Engineer: A loop proline on this target, a cupredoxin domain-containing protein from Burkholderiales, sits ringed by hydrophobic side chains from both chains of our antibody Fv.

The target sequence is: MKSLQRRRFIQQGIACATGALFAAAGSTALAAESATYALTIHDDKFEPETLQVPAGKRVKIAITNARKSPSEFESAELSREKIVPAGLTLDLWIGPLKPGKYAFFDDFNPAVKGWIEVTAKGQ

The starting heavy (VH) and light (VL) sequences are: VH: QVQLVQSGAEVKKPGASVKVSCKASGFTSTGHATHWVRQAPGQRLEWMGWINPFTNNAIYDAKFQGRVTITRDTSASTAYMELSSLRSEDTAVYYCARLDEESFSLAVWGQGTLVTVSS VL: DIVMTQSPDSLAVSLGERATINCKSSQSLVLSKLVNDSLAWYQQKPGQPPKLLIYWESDRESGVPDRFSGSGSGTDFTLTISSLQAEDVAVYYCKQFFLPITFGGGTKVEIK

Folding the sequences together gives this model.
Amino acid sequence: MKSLQRRRFIQQGIACATGALFAAAGSTALAAESATYALTIHDDKFEPETLQVPAGKRVKIAITNARKSPSEFESAELSREKIVPAGLTLDLWIGPLKPGKYAFFDDFNPAVKGWIEVTAKGQ
Amino acid sequence: QVQLVQSGAEVKKPGASVKVSCKASGFTSTGHATHWVRQAPGQRLEWMGWINPFTNNAIYDAKFQGRVTITRDTSASTAYMELSSLRSEDTAVYYCARLDEESFSLAVWGQGTLVTVSS
Amino acid sequence: DIVMTQSPDSLAVSLGERATINCKSSQSLVLSKLVNDSLAWYQQKPGQPPKLLIYWESDRESGVPDRFSGSGSGTDFTLTISSLQAEDVAVYYCKQFFLPITFGGGTKVEIK
């Protein structure tokens, strides 16, 4: 039995173990906050292009791929790399993060980019 | 873990509509996409479309565009497929299913709903 | 749309013998970022939903016996049952994962 993240990790020689390990560990991180932040991958953009999240908390991003082929949420700044098959929604946990703007992109469609904007105020 | 339970069999006349429900158990989240697939007797499986659980946008195969409507109830883990202007060729078993992240394949299927269209 | 073509339409095989089912896609199923092609095989018995057998062309789903194996790449794929058992009588379908999802026409496997 092999996961897609394990196969990609092996094939690329890149340390994508964070994707596989993160997916395996995600079940224990439920407690902090129930909020889910939705993100959709399109052929020409992420929806939204800038996702607003609170600082200092772990948050769950639900990523849905509306394209006809696989795509990816990839961010060096967040140390995350997650392939999303067409027509699937999957969960990605991030944070806690300091306030700032964190870039991500679709490595299957690299011109398509987005940002996580993290704010400390009134959250 | 995830179970998809569909509504019961239906008998319809040509020109009518049918609405099939698909309830997910084993989840409390609304965050999973539902796909719809049908199979006429002795025929191959036909993908009909899917719905984004967060935007409620549905995408349909061109063959069904204009006759199928896929929706979901945000307060329940339930998706619906409605097929209108029924014809005898629409007699089939209708399945809901979900893709699996590891296999990229439809791994969890509902039990199927037989829709019979006869005059 | 990617057309999936299976052959043969039906196959009669003696118990304990090898059954071989072929599937061809109208387009390459290769993804440049991934090692394996997204090709799955399903088993379906009367009155039941399809059951996933093989995914990523060669990986067996949990609980699938070792006698089932998948192979191929690009556009040409094969499902092999190395020693047919009575419970293997079913219709087998290949499937690709791009949208719109498309299935092969099926191969009915019977005991000779």

What holds the two together?

Analyst: All structures and outcomes here are computed, and none has been checked by experiment. Numbering runs sequentially along each chain. That proline is target Pro70, surrounded by heavy Phe104 and light Leu31, Phe97 and Phe98. Target Gly87 lies against heavy His35, Trp50 and Leu99, while CDR-H2 covers the strands around target Thr64. Salt bridges join heavy Glu101 to target Lys82 and light Lys33 to target Asp107. Each mutant is compared with the reference, meaning the best design so far.

Engineer: What happens with heavy Phe104 to Leu, in CDR-H3?

Analyst: The calculation disfavors it. Phenylalanine rests against target Pro70, Ile83 and Pro85, whereas the leucine mutant cannot be placed reliably. Leucine is still hydrophobic, but may be too small to span that patch.

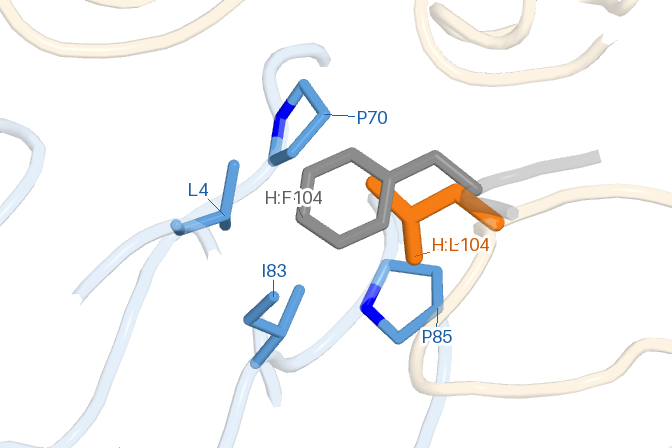
Heavy Phe104 to Leu, with the old side chain gray, the new one orange, and target residues including Pro70, Ile83 and Pro85 blue. Each close-up shows one of several predicted models, with close polar atoms joined by dashes; the text follows the consensus of the predictions, so the two can differ.

Engineer: How about light Tyr55 to Arg together with light Phe98 to Ile?

Analyst: That pair is strongly disfavored. Light Tyr55 is a framework residue without a consistent target contact, while light Phe98, in CDR-L3, covers target Ser69 and Pro70. No dependable arrangement emerges for the mutant. Either the lost ring over the proline or the new framework charge could be responsible.

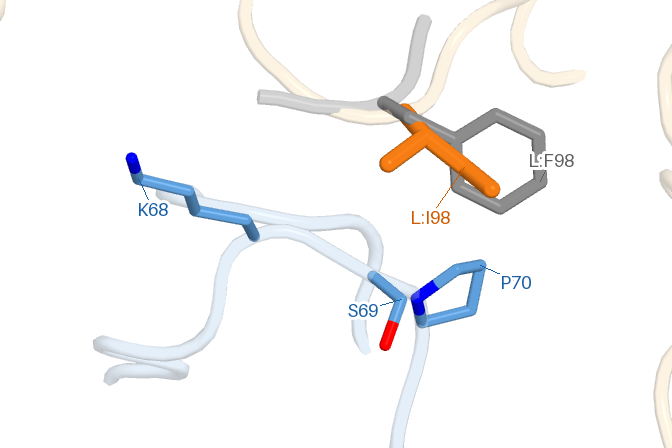
Light Phe98 to Ile beside target Lys68, Ser69 and Pro70.

Engineer: And heavy Phe104 to Trp?

Analyst: It is favored by the calculation and becomes the reference. Tryptophan meets the same target residues, Pro70, Ile83 and Pro85, and heavy Ile59 gains a contact with target Ala66. Taken with the leucine result, this suggests that the patch rewards a broad aromatic face, against which proline rings stack well.

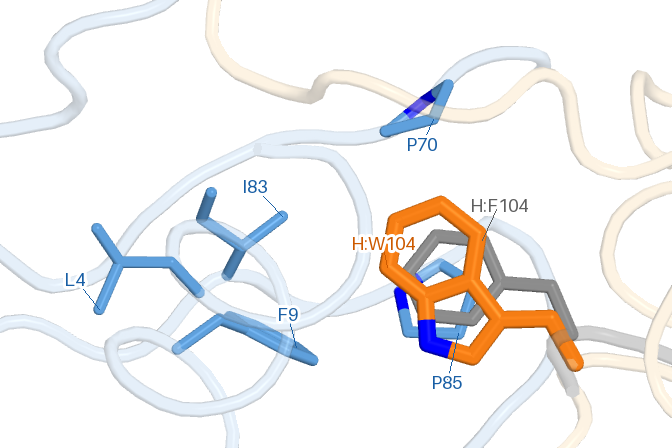
Heavy Phe104 to Trp with target Pro70, Ile83 and Pro85.

Engineer: What does heavy Asn52 to Ile do in CDR-H2?

Analyst: The calculation favors it, so it joins heavy Trp104 in the reference. Asparagine hydrogen-bonds to target Thr40 and touches Thr64. Isoleucine gives up that bond and lies against target Thr64 and Ala66, whose methyl groups plausibly suit a nonpolar neighbor. The gain comes even though heavy Phe54 loses target Thr89 and heavy Ile59 loses target Ala66.

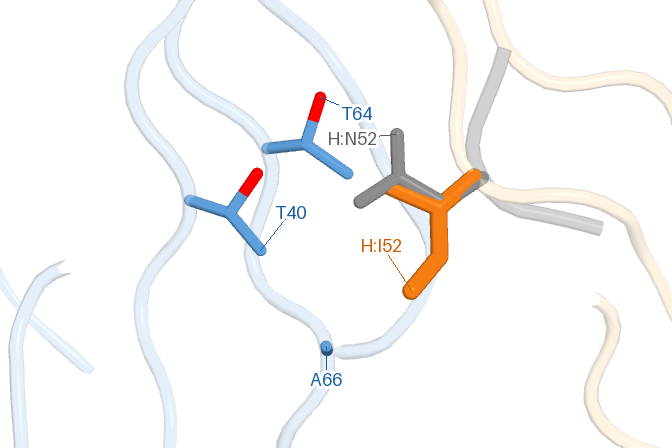
Heavy Asn52 to Ile near target Thr40, Thr64 and Ala66.

Engineer: What about heavy Glu101 to Lys, in CDR-H3?

Analyst: This mutant is disfavored. Glutamate pairs with target Lys82 and leans on Leu88 and Leu90. Lysine keeps target Leu90 and forms a salt bridge with Asp91 instead, while heavy Trp104 comes off target Pro70. The new ion pair apparently does not repay those losses.

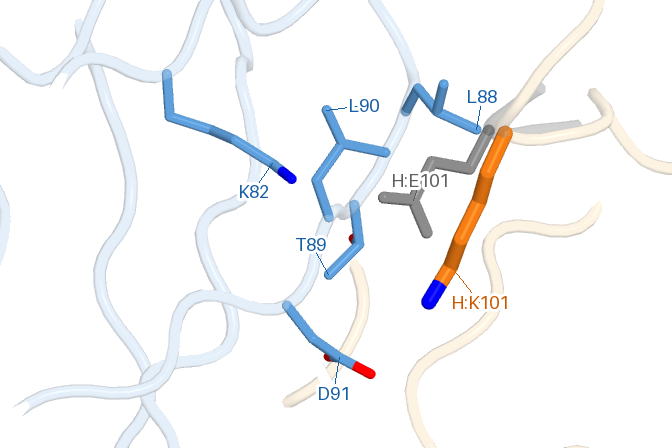
Heavy Glu101 to Lys among target Lys82, Leu88, Leu90 and Asp91.

Engineer: How does heavy Pro53 to Ile fare?

Analyst: It is disfavored by the calculation. This CDR-H2 proline sits against target Thr64, whereas isoleucine finds no lasting partner. Heavy Trp50 also loses target Ala66, and light Val35 loses target Arg6. Proline's constrained backbone may help shape the loop for this surface.

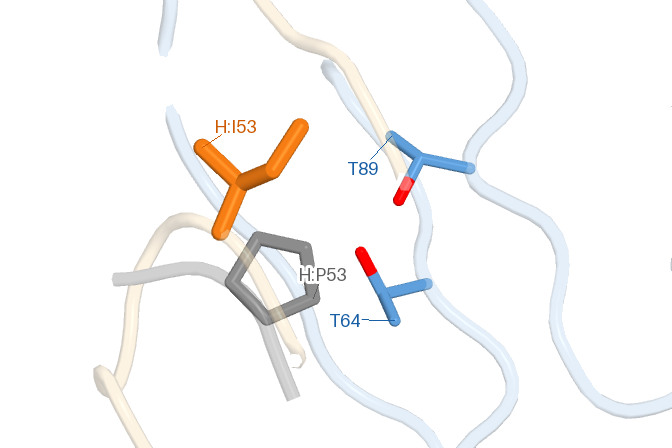
Heavy Pro53 to Ile with target Thr64 and Thr89.

Engineer: And heavy Asp100 to Leu, in CDR-H3?

Analyst: The calculation is about indifferent, and the reference keeps aspartate. Both side chains only graze target Leu88, so the added hydrophobic surface probably has little to cover. Elsewhere, target Arg6 trades its contact with light Val35 for a salt bridge to light Asp59.

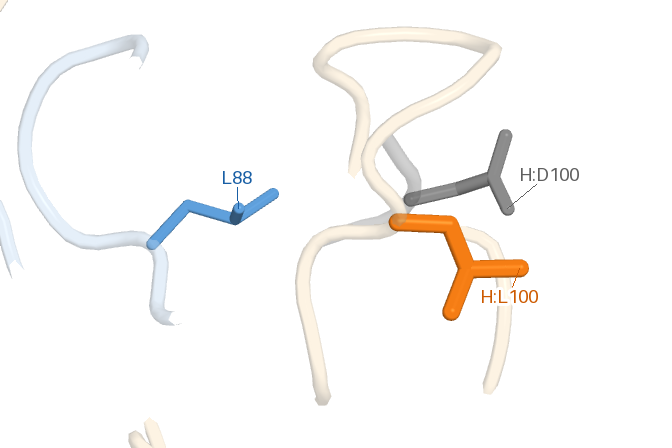
Heavy Asp100 to Leu beside target Leu88.

Engineer: Suppose heavy Glu101 to Thr comes with light Phe98 to Asn?

Analyst: Together they are disfavored. Threonine retains target Leu88 and Leu90 but loses the salt bridge to Lys82. Asparagine retains target Ser69 but loses Pro70. In addition, light Phe97 leaves target Pro70 and heavy Ile52 leaves target Thr64. Both changes remove plausible sources of attraction, and their effects cannot be separated.

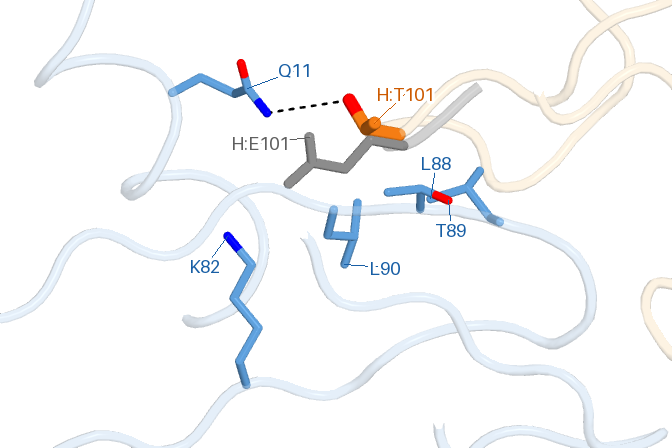
Heavy Glu101 to Thr near target Lys82, Leu88 and Leu90.

Engineer: What comes of heavy Leu99 to Trp?

Analyst: The calculation strongly disfavors it. This CDR-H3 leucine fits against target Gly87 and Leu88, and with tryptophan the complex has no trustworthy geometry. Glycine allows a very close approach, so there may be no room for a bulky ring.

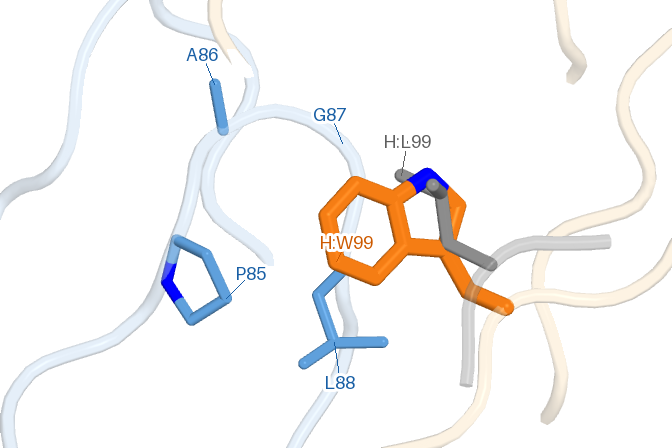
Heavy Leu99 to Trp with target Pro85, Ala86, Gly87 and Leu88.

Engineer: And heavy Ala33 to Gly, in CDR-H1?

Analyst: That change is disfavored. Alanine brushes target Gly87 and Thr89, while glycine makes no persistent contact. Heavy Trp50 loses target Asn65 and Ala66, although heavy Ile59 picks up the latter. The methyl group may support the neighboring tryptophan, or glycine may loosen the backbone.

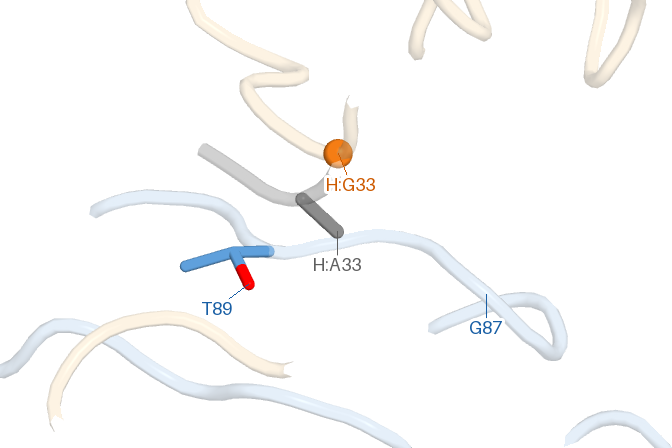
Heavy Ala33 to Gly near target Gly87 and Thr89.

Engineer: In CDR-L1, what about light Leu31 to Ile?

Analyst: It comes out roughly level, so leucine stays. Both isomers touch target Pro70, and isoleucine also reaches target Phe108 as the Fv shifts position. The added contact brings no clear predicted benefit.

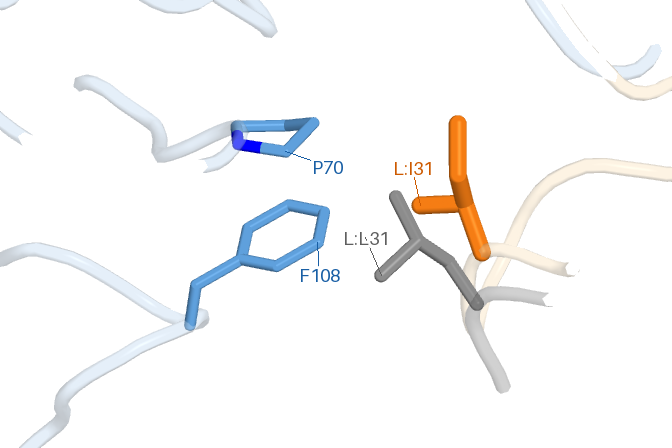
Light Leu31 to Ile with target Pro70 and Phe108.

Engineer: How about light Val35 to Tyr plus light Phe98 to Tyr?

Analyst: The pair is favored by the calculation, and both enter the reference. In CDR-L1, valine touches target Arg6, whereas tyrosine lies against target Arg8, and aromatic rings are generally good partners for arginine. Light Tyr98 keeps a ring on target Ser69 and Pro70, as phenylalanine does. Neither change appears alone, so neither can take the credit.

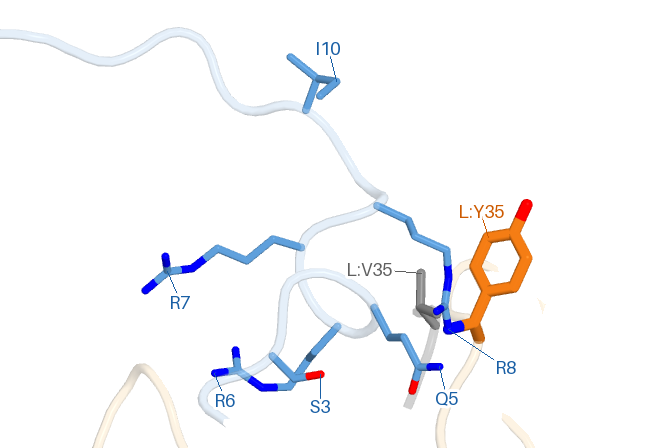
Light Val35 to Tyr beside target Arg6, Arg7 and Arg8.

Engineer: What follows from heavy His32 to Gln with light Leu34 to Phe?

Analyst: The calculation disfavors the combination. In CDR-H1, histidine skims target Thr89 and Asp91, and glutamine skims only Thr89. In CDR-L1, leucine just reaches target Ile83, while phenylalanine settles against target Arg7, Ile83 and Phe108. The contacts look richer, so they do not explain this outcome.

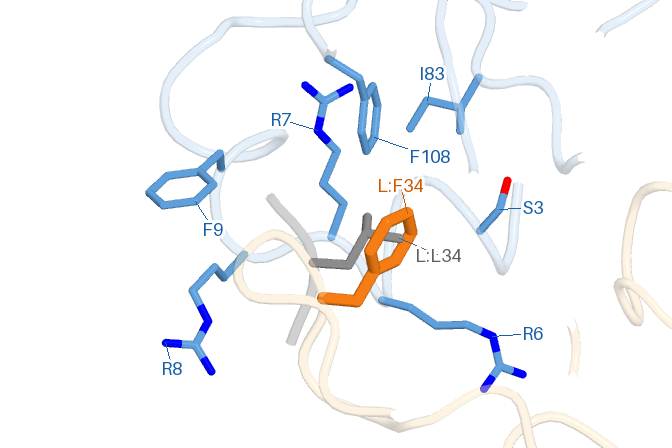
Light Leu34 to Phe among target Arg7, Ile83 and Phe108.

Engineer: And heavy Gly31 to Tyr, in CDR-H1?

Analyst: It is essentially neutral and is not carried forward. Glycine has only glancing contact with target Glu33 and Thr89. Tyrosine lies against target Thr36, Ala62 and Asp91 and hydrogen-bonds to Lys60 and Asp91. However, heavy Ile52 loses target Thr64 and heavy Phe54 loses target Thr36, so gains and losses may cancel.

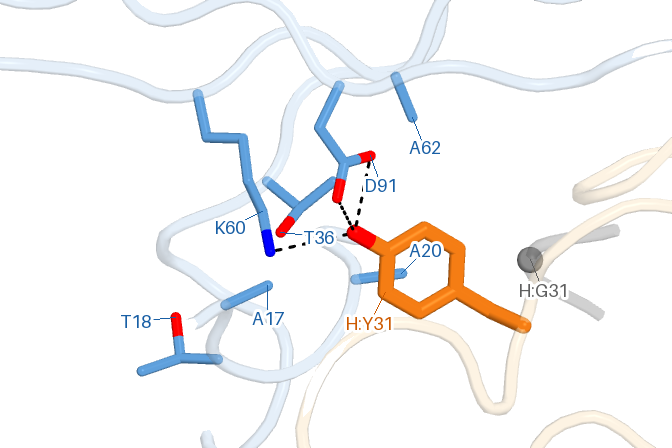
Heavy Gly31 to Tyr with target Thr36, Lys60, Ala62 and Asp91.

Engineer: What does light Pro100 to Gly do?

Analyst: It is heavily disfavored. The proline has no regular contact with the target, yet the glycine mutant yields no convincing complex. Its rigidity may organize CDR-L3, where the adjacent light Leu99 makes a backbone-to-backbone hydrogen bond with target Lys68.

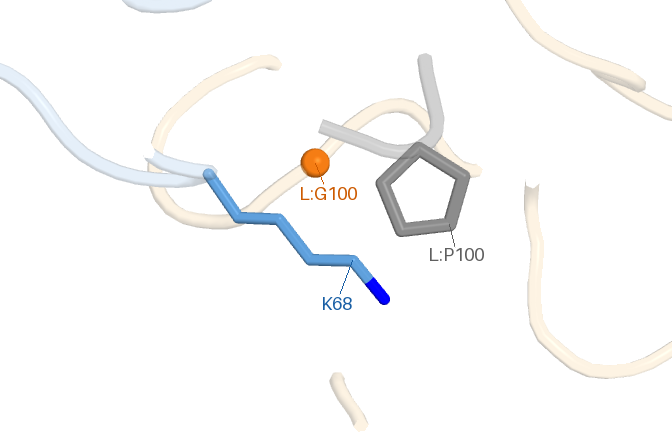
Light Pro100 to Gly with target Lys68.

Engineer: Which design is best overall?

Analyst: It is the one combining heavy Asn52 to Ile, heavy Phe104 to Trp, light Val35 to Tyr and light Phe98 to Tyr. The calculation strongly favors it over the start, and its interface is predicted with confidence.

Its sequences are: VH: QVQLVQSGAEVKKPGASVKVSCKASGFTSTGHATHWVRQAPGQRLEWMGWIIPFTNNAIYDAKFQGRVTITRDTSASTAYMELSSLRSEDTAVYYCARLDEESWSLAVWGQGTLVTVSS VL: DIVMTQSPDSLAVSLGERATINCKSSQSLVLSKLYNDSLAWYQQKPGQPPKLLIYWESDRESGVPDRFSGSGSGTDFTLTISSLQAEDVAVYYCKQFYLPITFGGGTKVEIK

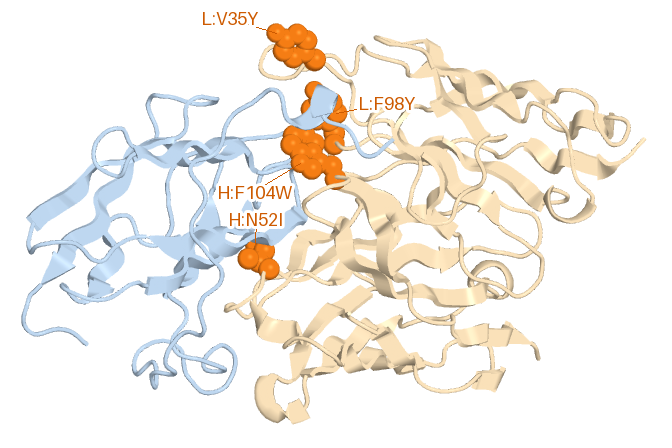
The whole final complex, with the target pale blue, the binder pale orange and the side chains that differ from the start as orange spheres.

Engineer: So what does this target want from a binder?

Analyst: The predictions favor aromatic cover around target Pro70, with tryptophan at heavy 104 extending over target Ile83 and Pro85, and rings retained at light 97 and 98. Near target Thr64 and Ala66, they favor nonpolar heavy Ile52 alongside heavy Trp50 and Pro53. At target Gly87, the preferred design keeps the backbone hydrogen bond from heavy His35 and the moderate bulk of heavy Leu99.

Around that core, it matches charges: heavy Glu101 with target Lys82, heavy Glu102 with target Arg7, light Asp59 with target Arg6, and light Lys33 with target Asp107. Light Tyr35 adds a ring against target Arg8.

The predictions argue against leucine at heavy 104, tryptophan at heavy 99 and reversing the charge at heavy 101. They also favor keeping heavy Ala33, heavy Pro53 and light Pro100, which probably support the contacting loops. Extra contacts at the rim do not by themselves improve predicted binding.